A single histidine sat in the site we are going to explore, among phenylalanines, tyrosines and a scattering of charged side chains. It belonged to a DUF4138 domain-containing protein from Salegentibacter, and our binder was a nanobody of 116 residues.

The target: MKTLCQIFIFTPFFLLGQEVYYSPFTETYPNIYRSEFEKINRRIVFEPNDVTIVTETQHGKDIEILNIRETRYMDDRLIILCQNRSKRKITIALPEEHEELLYIDYYYRSPTTNKKIQLRFHIEEMRLDPDEPIKTGNI

The starting nanobody: QVQLVESGGGLVRTGGSLRLSCAASGSLSRRDVFKWYRQAPGLQREWIATIYTSTKIDYASSVEGRFTGSRENEETVYLYLNNLEPEDTAVYYCEVLDLRRARLYWGQGTQVTVSS

Here is the predicted structure of the unmutated complex.
């Protein structure tokens, strides 16, 4: 039974530290006819109460801290319902098969159009040590 | 550095089937992601499927249930086109996202023509 218990992707490393994922590409699904890829280096850091997303920009690092409000399993996915500091609702979704995480989905509603937007962070590397440096430049 | 070669296109009658293949000429990893697109004359390119693994494949709603993707290995994917209709006539393209190199590669496409 896979309910509100801590999932296996958090349990071994929650006791030893954070889980950190590195994503060099983000895919946006604003439109049912195509998706768009962007080269964007991100680190996604999972902690007991927060998901932190660090995005590399030309002006430095942008940091978004998502407070976890609820975790549930649905349709072979782990669903994490979050709020950011502006109290906007953000949903993070991971595929259930977590032995090798391929992507992390990030859902929000556009503040101007109210359309649901999906970002897919393609995962190149999973790291257990959050202090380890992000790979330099484009790969 | 990586070249993609699509094959398997052709002329087929309505209701027919085809198998498209996409083979990469360079080394890829199991984490690299293949996509299938199609583009009919005068239309925007349409996403068809994203192939992550042999068991994790996402489909556009327009083709779900009729098209099936598969991944043979790190460098080769297929797209099985079933119950084809004239509206499926397009050039079908393969794309790969090479995560380690942070690059996208595309093929030149293979023509699928569905006759009445």

Numbering ran sequentially along each chain, with no antibody scheme. The structures and every shift in binding were computed, and none was checked by measurement. Each design was built on the best so far, which we will call the parent.

## Arg30 in CDR1

R30H was predicted to leave the binder about as potent as its parent. The binder's Arg30 had formed a salt bridge with Glu100 on a target loop. Histidine instead lay against that glutamate and hydrogen-bonded to it, apparently a fair trade. The starting sequence stayed the parent.

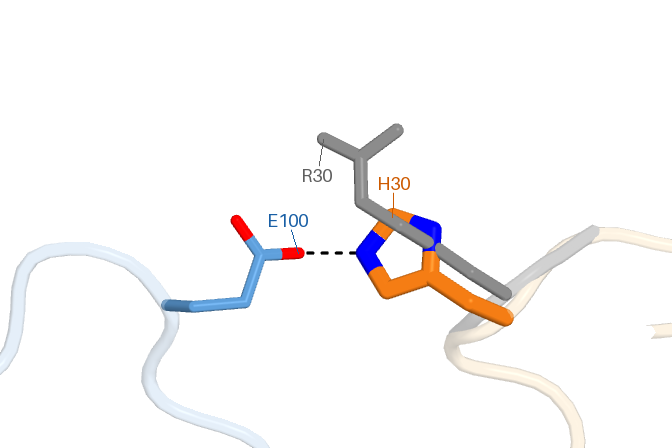
R30H beside target Glu100, with the old side chain in gray, the new one in orange and the target in blue. Dashes in these pictures mark polar contacts in a single prediction; the discussion ignores those that don't recur across predictions.

## Asp58 in CDR2

With D58E, predicted binding improved. Aspartate had paired with the target's Arg120, and glutamate kept that salt bridge while adding a hydrogen bond to target Tyr103. One extra methylene probably let the carboxylate reach both partners. This became the parent.

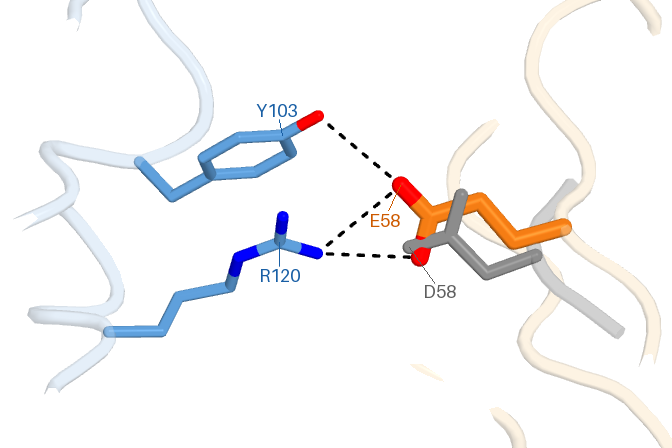
D58E with target Tyr103 and Arg120.

## Lys35 in CDR1

Against the parent, K35Q was predicted to make a far poorer binder. Glutamine still rested on the target's Phe37, as lysine had, but being neutral it lost the salt bridge to target Glu27. New contacts elsewhere with target Arg34 did not compensate, which suggested that the charge pair mattered. We kept lysine.

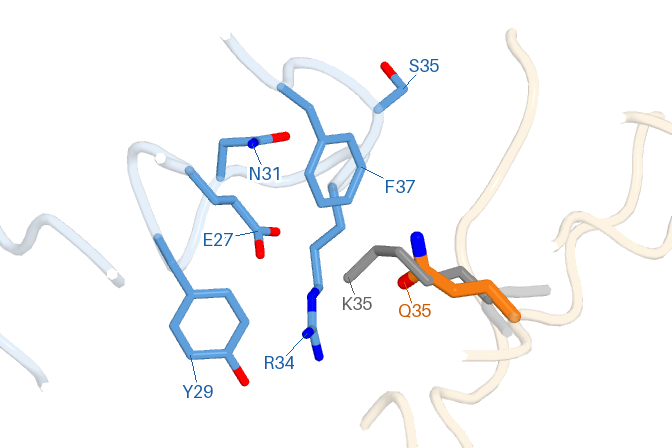
K35Q with nearby target residues, including Glu27, Ser35 and Phe37.

## Three positions in CDR3

E95Q+L99I+L104I rendered the binder more potent in the prediction. Gln95 gave up a hydrogen bond to target Ser35. Ile99 kept leucine's contacts with target Pro24, Phe25 and Glu124 and added His122, while Ile104 stayed on Phe25 and Phe37. The binder's Leu97 and Ala102 also settled against Phe25.

A closer nonpolar fit over those rings was a plausible explanation, though no one change could claim the credit. All three went forward.

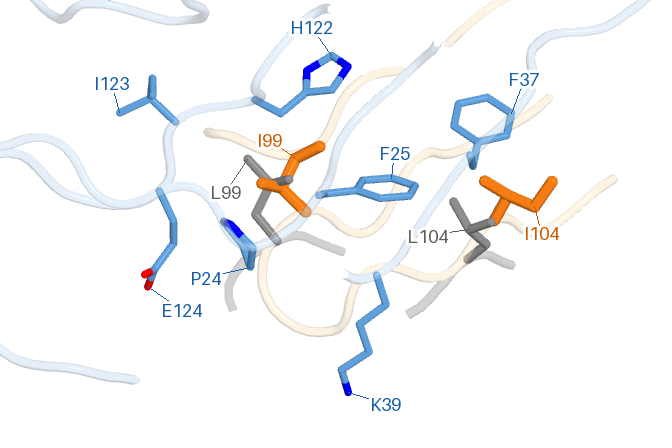
L99I+L104I among target residues including Pro24, Phe25, Phe37 and His122.

## Phe34 and Ile104

With F34Y+I104L, modelled binding weakened. Neither ring at CDR1 position 34 touched the target steadily, and the restored leucine met the same two target phenylalanines as isoleucine. Elsewhere, the binder's Arg31 and Arg100 lost contacts with target Glu124. The contacts at the changed positions did not explain the decline, and the parent stood.

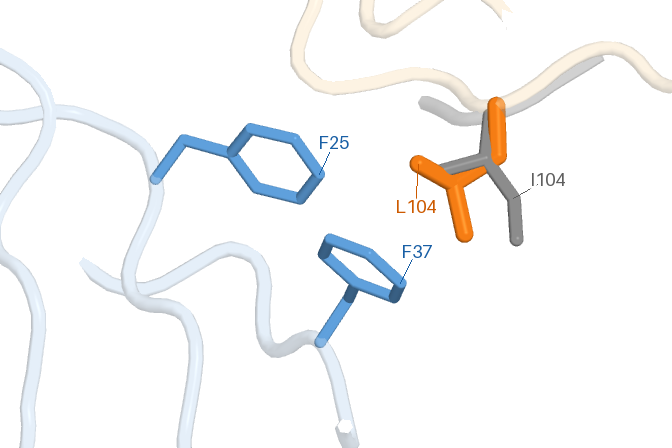
I104L against target Phe25 and Phe37.

## Arg30 and Val33

Against the parent, R30H+V33P was predicted to give a better binder. His30 again traded the salt bridge with target Glu100 for a hydrogen bond and close contact. Pro33, like valine, only grazed target His122, while the framework's Trp47 gained contact with target Ile32.

Remember that R30H alone had made little difference in an earlier background. Proline may have helped by stiffening CDR1, but it was never tried alone. The pair joined the parent.

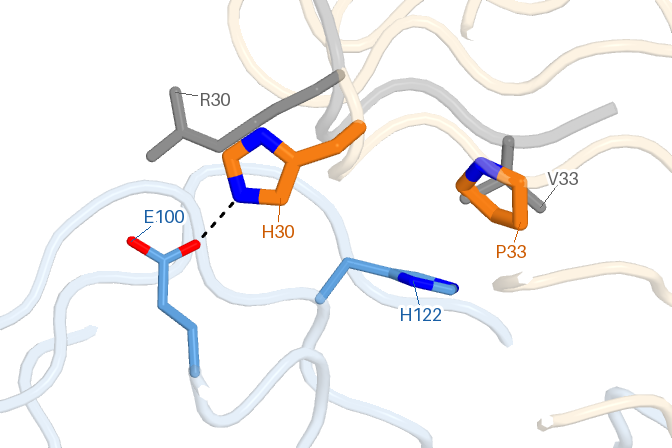
R30H+V33P with target Glu100 and His122.

## Arg31 and Glu58

R31V+E58N rendered the binder far less potent in the prediction, and the complex could no longer be modelled reliably. In the parent, Arg31 of CDR1 formed a salt bridge with target Glu100, hydrogen-bonded to the backbone of Leu101 and Ile123, and lay along Leu102 and Glu124. Valine's side chain could make none of those polar bonds, and asparagine lacked the charge that Glu58 offered to target Arg120. Either loss might have been responsible, and both changes were dropped.

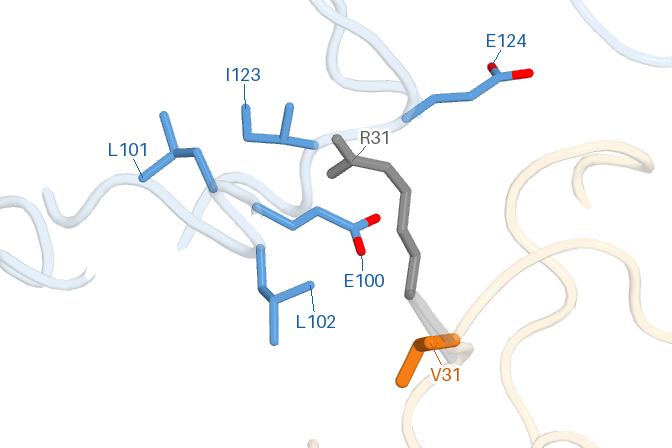
R31V with target Glu100, Leu101, Leu102, Ile123 and Glu124.

## Arg101 in CDR3

With R101Q, computed binding held about steady. Arginine and glutamine alike only brushed the target's Lys39, so the charge at this position seemed to matter little. The parent was retained.

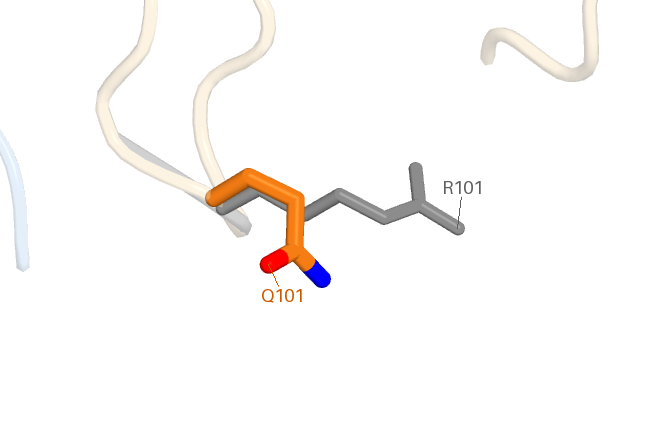
R101Q, with no target residue near enough to be drawn.

## Arg31, Leu97 and Ile99

Against the parent, R31M+L97M+I99T was predicted to leave a much poorer binder, with no trustworthy placement on the target. Methionine at 31 offered length without arginine's charge or hydrogen-bond donors. In CDR3, a more flexible methionine replaced the leucine on target Phe25, Phe37 and His122, and a smaller, polar threonine replaced the isoleucine by Pro24. We could not divide the blame, and none was kept.

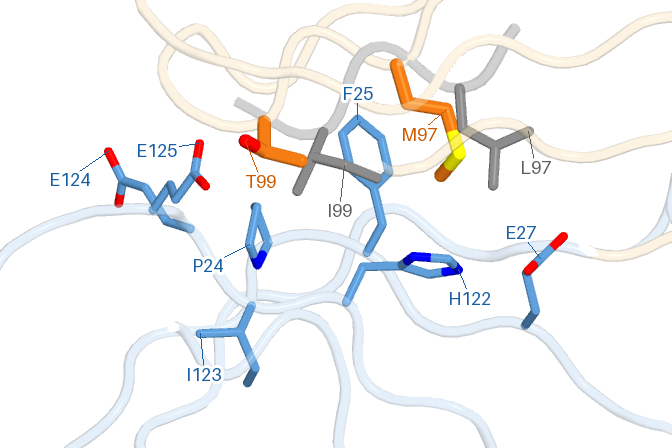
L97M+I99T near target residues including Pro24, Phe25 and His122.

## His30 and Arg100

H30N+R100M rendered the binder less potent in the model. Asn30 lost histidine's hydrogen bond to target Glu100 and was left at the fringe of that residue. In CDR3, Met100 leaned on target Glu124, which arginine had hardly reached, but it removed a positive charge near that acid. The binder's Arg31 also lost some contact with target Ile123. A looser hold on the Glu100 loop was one possible reading. The parent remained.

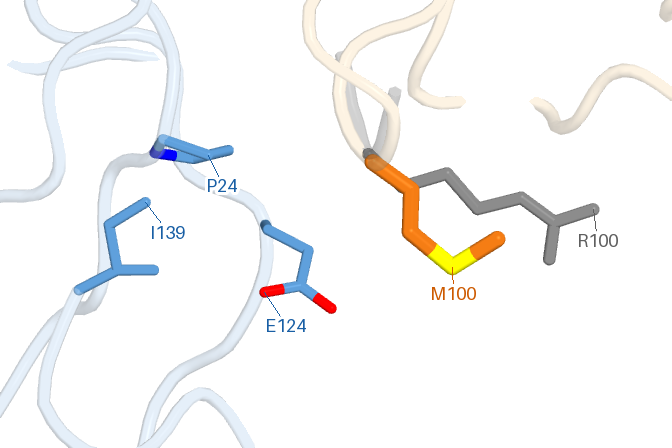
R100M with target Pro24, Glu124 and Ile139.

## Arg103 in CDR3

With R103S, predicted binding stayed much the same. Both side chains merely skimmed target Phe25, so shortening this one probably cost little. The binder's Arg31 regained a hydrogen bond to the backbone of target Glu124, without evident benefit. We stayed with the parent.

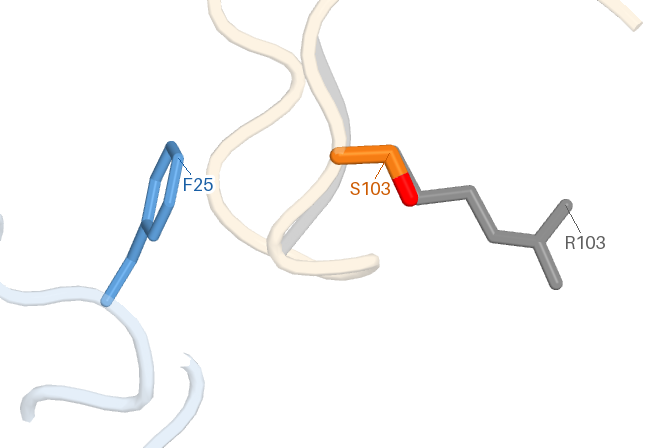
R103S beside target Phe25.

## Arg31 and Thr50

Against the parent, R31S+T50H was predicted to give a far weaker binder, whose position on the target was uncertain. Serine was presumably too short to span target Glu100 and the neighbouring backbone as arginine had. Thr50 in CDR2 had made no steady target contact, but a bulkier histidine could have done harm of its own. Neither change went forward.

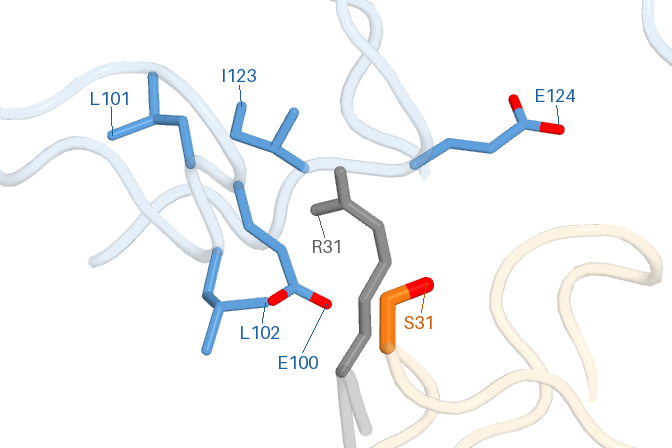
R31S with target Glu100, Leu101, Leu102, Ile123 and Glu124.

## Arg31 alone

R31E rendered the binder far less potent in the prediction, again without a dependable model of the complex. Here the position was tested by itself. Glutamate would bring a negative charge toward target Glu100 and could not donate hydrogen bonds to the backbone of Leu101 and Ile123. Repulsion may have contributed, but the loss of arginine's network was what this design shared with those carrying valine, methionine or serine. Arginine stayed.

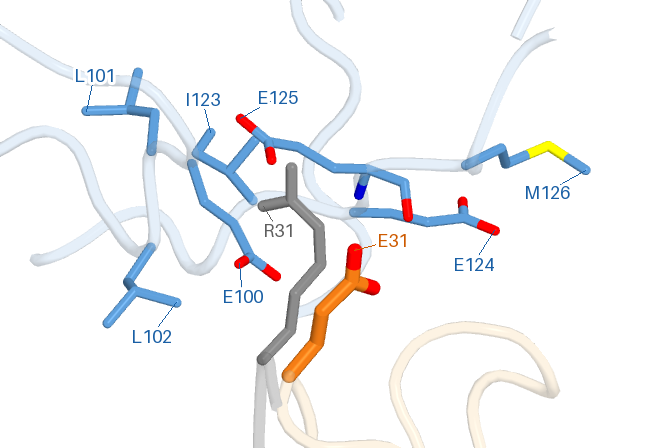
R31E among target residues including Glu100, Leu101, Ile123 and Glu124.

## Lys56 in CDR2

With K56L, modelled binding was essentially unchanged. Lysine had hovered at the edge of target Pro95, Glu97 and Tyr103. Leucine made a firmer nonpolar contact with Pro95, while the binder's Trp47 lost its contact with target Ile32. These small effects may have cancelled, and the parent was kept.

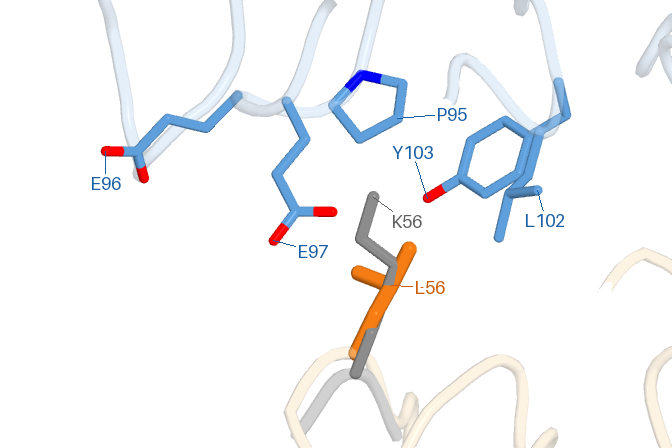
K56L near target residues including Pro95, Glu97 and Tyr103.

## Tyr52 and Leu97

Against the parent, Y52R+L97K was predicted to make a far poorer binder, and no credible bound arrangement emerged. Tyr52 in CDR2 had rested on target Leu102 and Tyr103 and hydrogen-bonded to Arg120, so arginine there would set like charges together. Lysine at 97 would push a charge onto the rings of target Phe25, Phe37 and His122. Either mismatch might have been enough, and both were discarded.

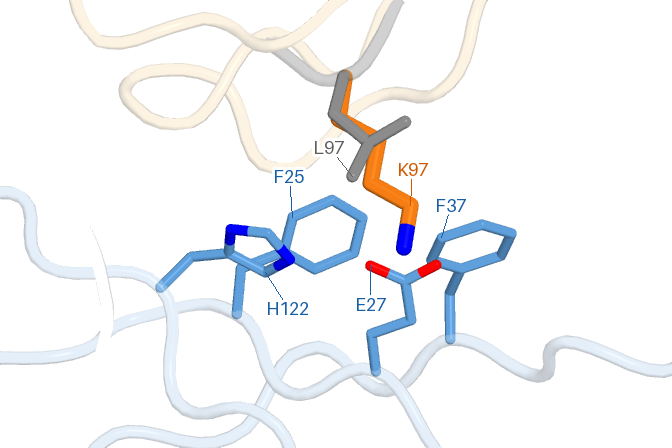
L97K, laid onto the earlier design's pose, with target Phe25, Glu27, Phe37 and His122.

## Ile104 in CDR3

With I104V, predicted binding held roughly level. Valine was one carbon smaller but still touched target Phe25 and Phe37, so the shorter branched side chain seemed sufficient. Isoleucine stayed in the parent.

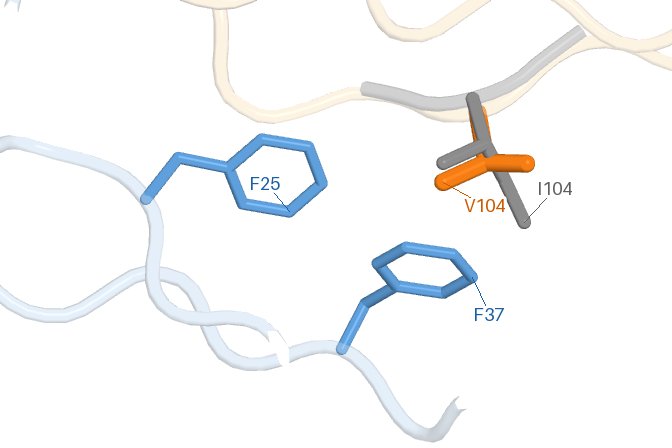
I104V against target Phe25 and Phe37.

## What the target asked for

The best design overall carried R30H+V33P+D58E+E95Q+L99I+L104I. It was predicted to bind far better than the starting nanobody, and its interface was modelled with confidence.

Its sequence: QVQLVESGGGLVRTGGSLRLSCAASGSLSHRDPFKWYRQAPGLQREWIATIYTSTKIEYASSVEGRFTGSRENEETVYLYLNNLEPEDTAVYYCQVLDIRRARIYWGQGTQVTVSS

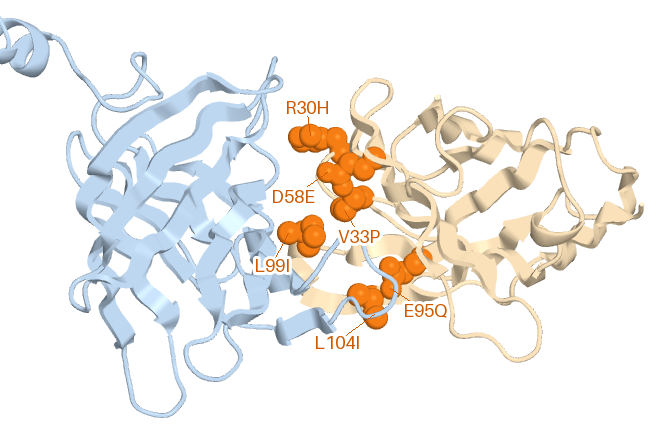
The final complex, with the target in pale blue, the binder in pale orange and the side chains that differ from the start as orange spheres.

So what did the predictions favor? First came charges matched to the target: binder Arg31 for Glu100 and the nearby backbone, Lys35 for Glu27, and Glu58, long enough to reach both Arg120 and Tyr103.

They also favored aliphatic side chains over the target's Phe25, Phe37 and His122, with leucine at binder position 97, isoleucine at 99, and isoleucine or valine at 104. Tyr52 supplied a ring and a hydroxyl for target Leu102, Tyr103 and Arg120. Gln95 and Pro33 were supported only in combination with other changes, and position 30 accepted histidine or arginine. Positions 56, 101 and 103 tolerated the substitutions tried.

Above all, the predictions argued against replacing Arg31 or neutralizing Lys35. With less certainty, since those changes came in groups, they also warned against bringing polar or charged side chains onto the aromatic patch, or a positive charge up to the target's Arg120.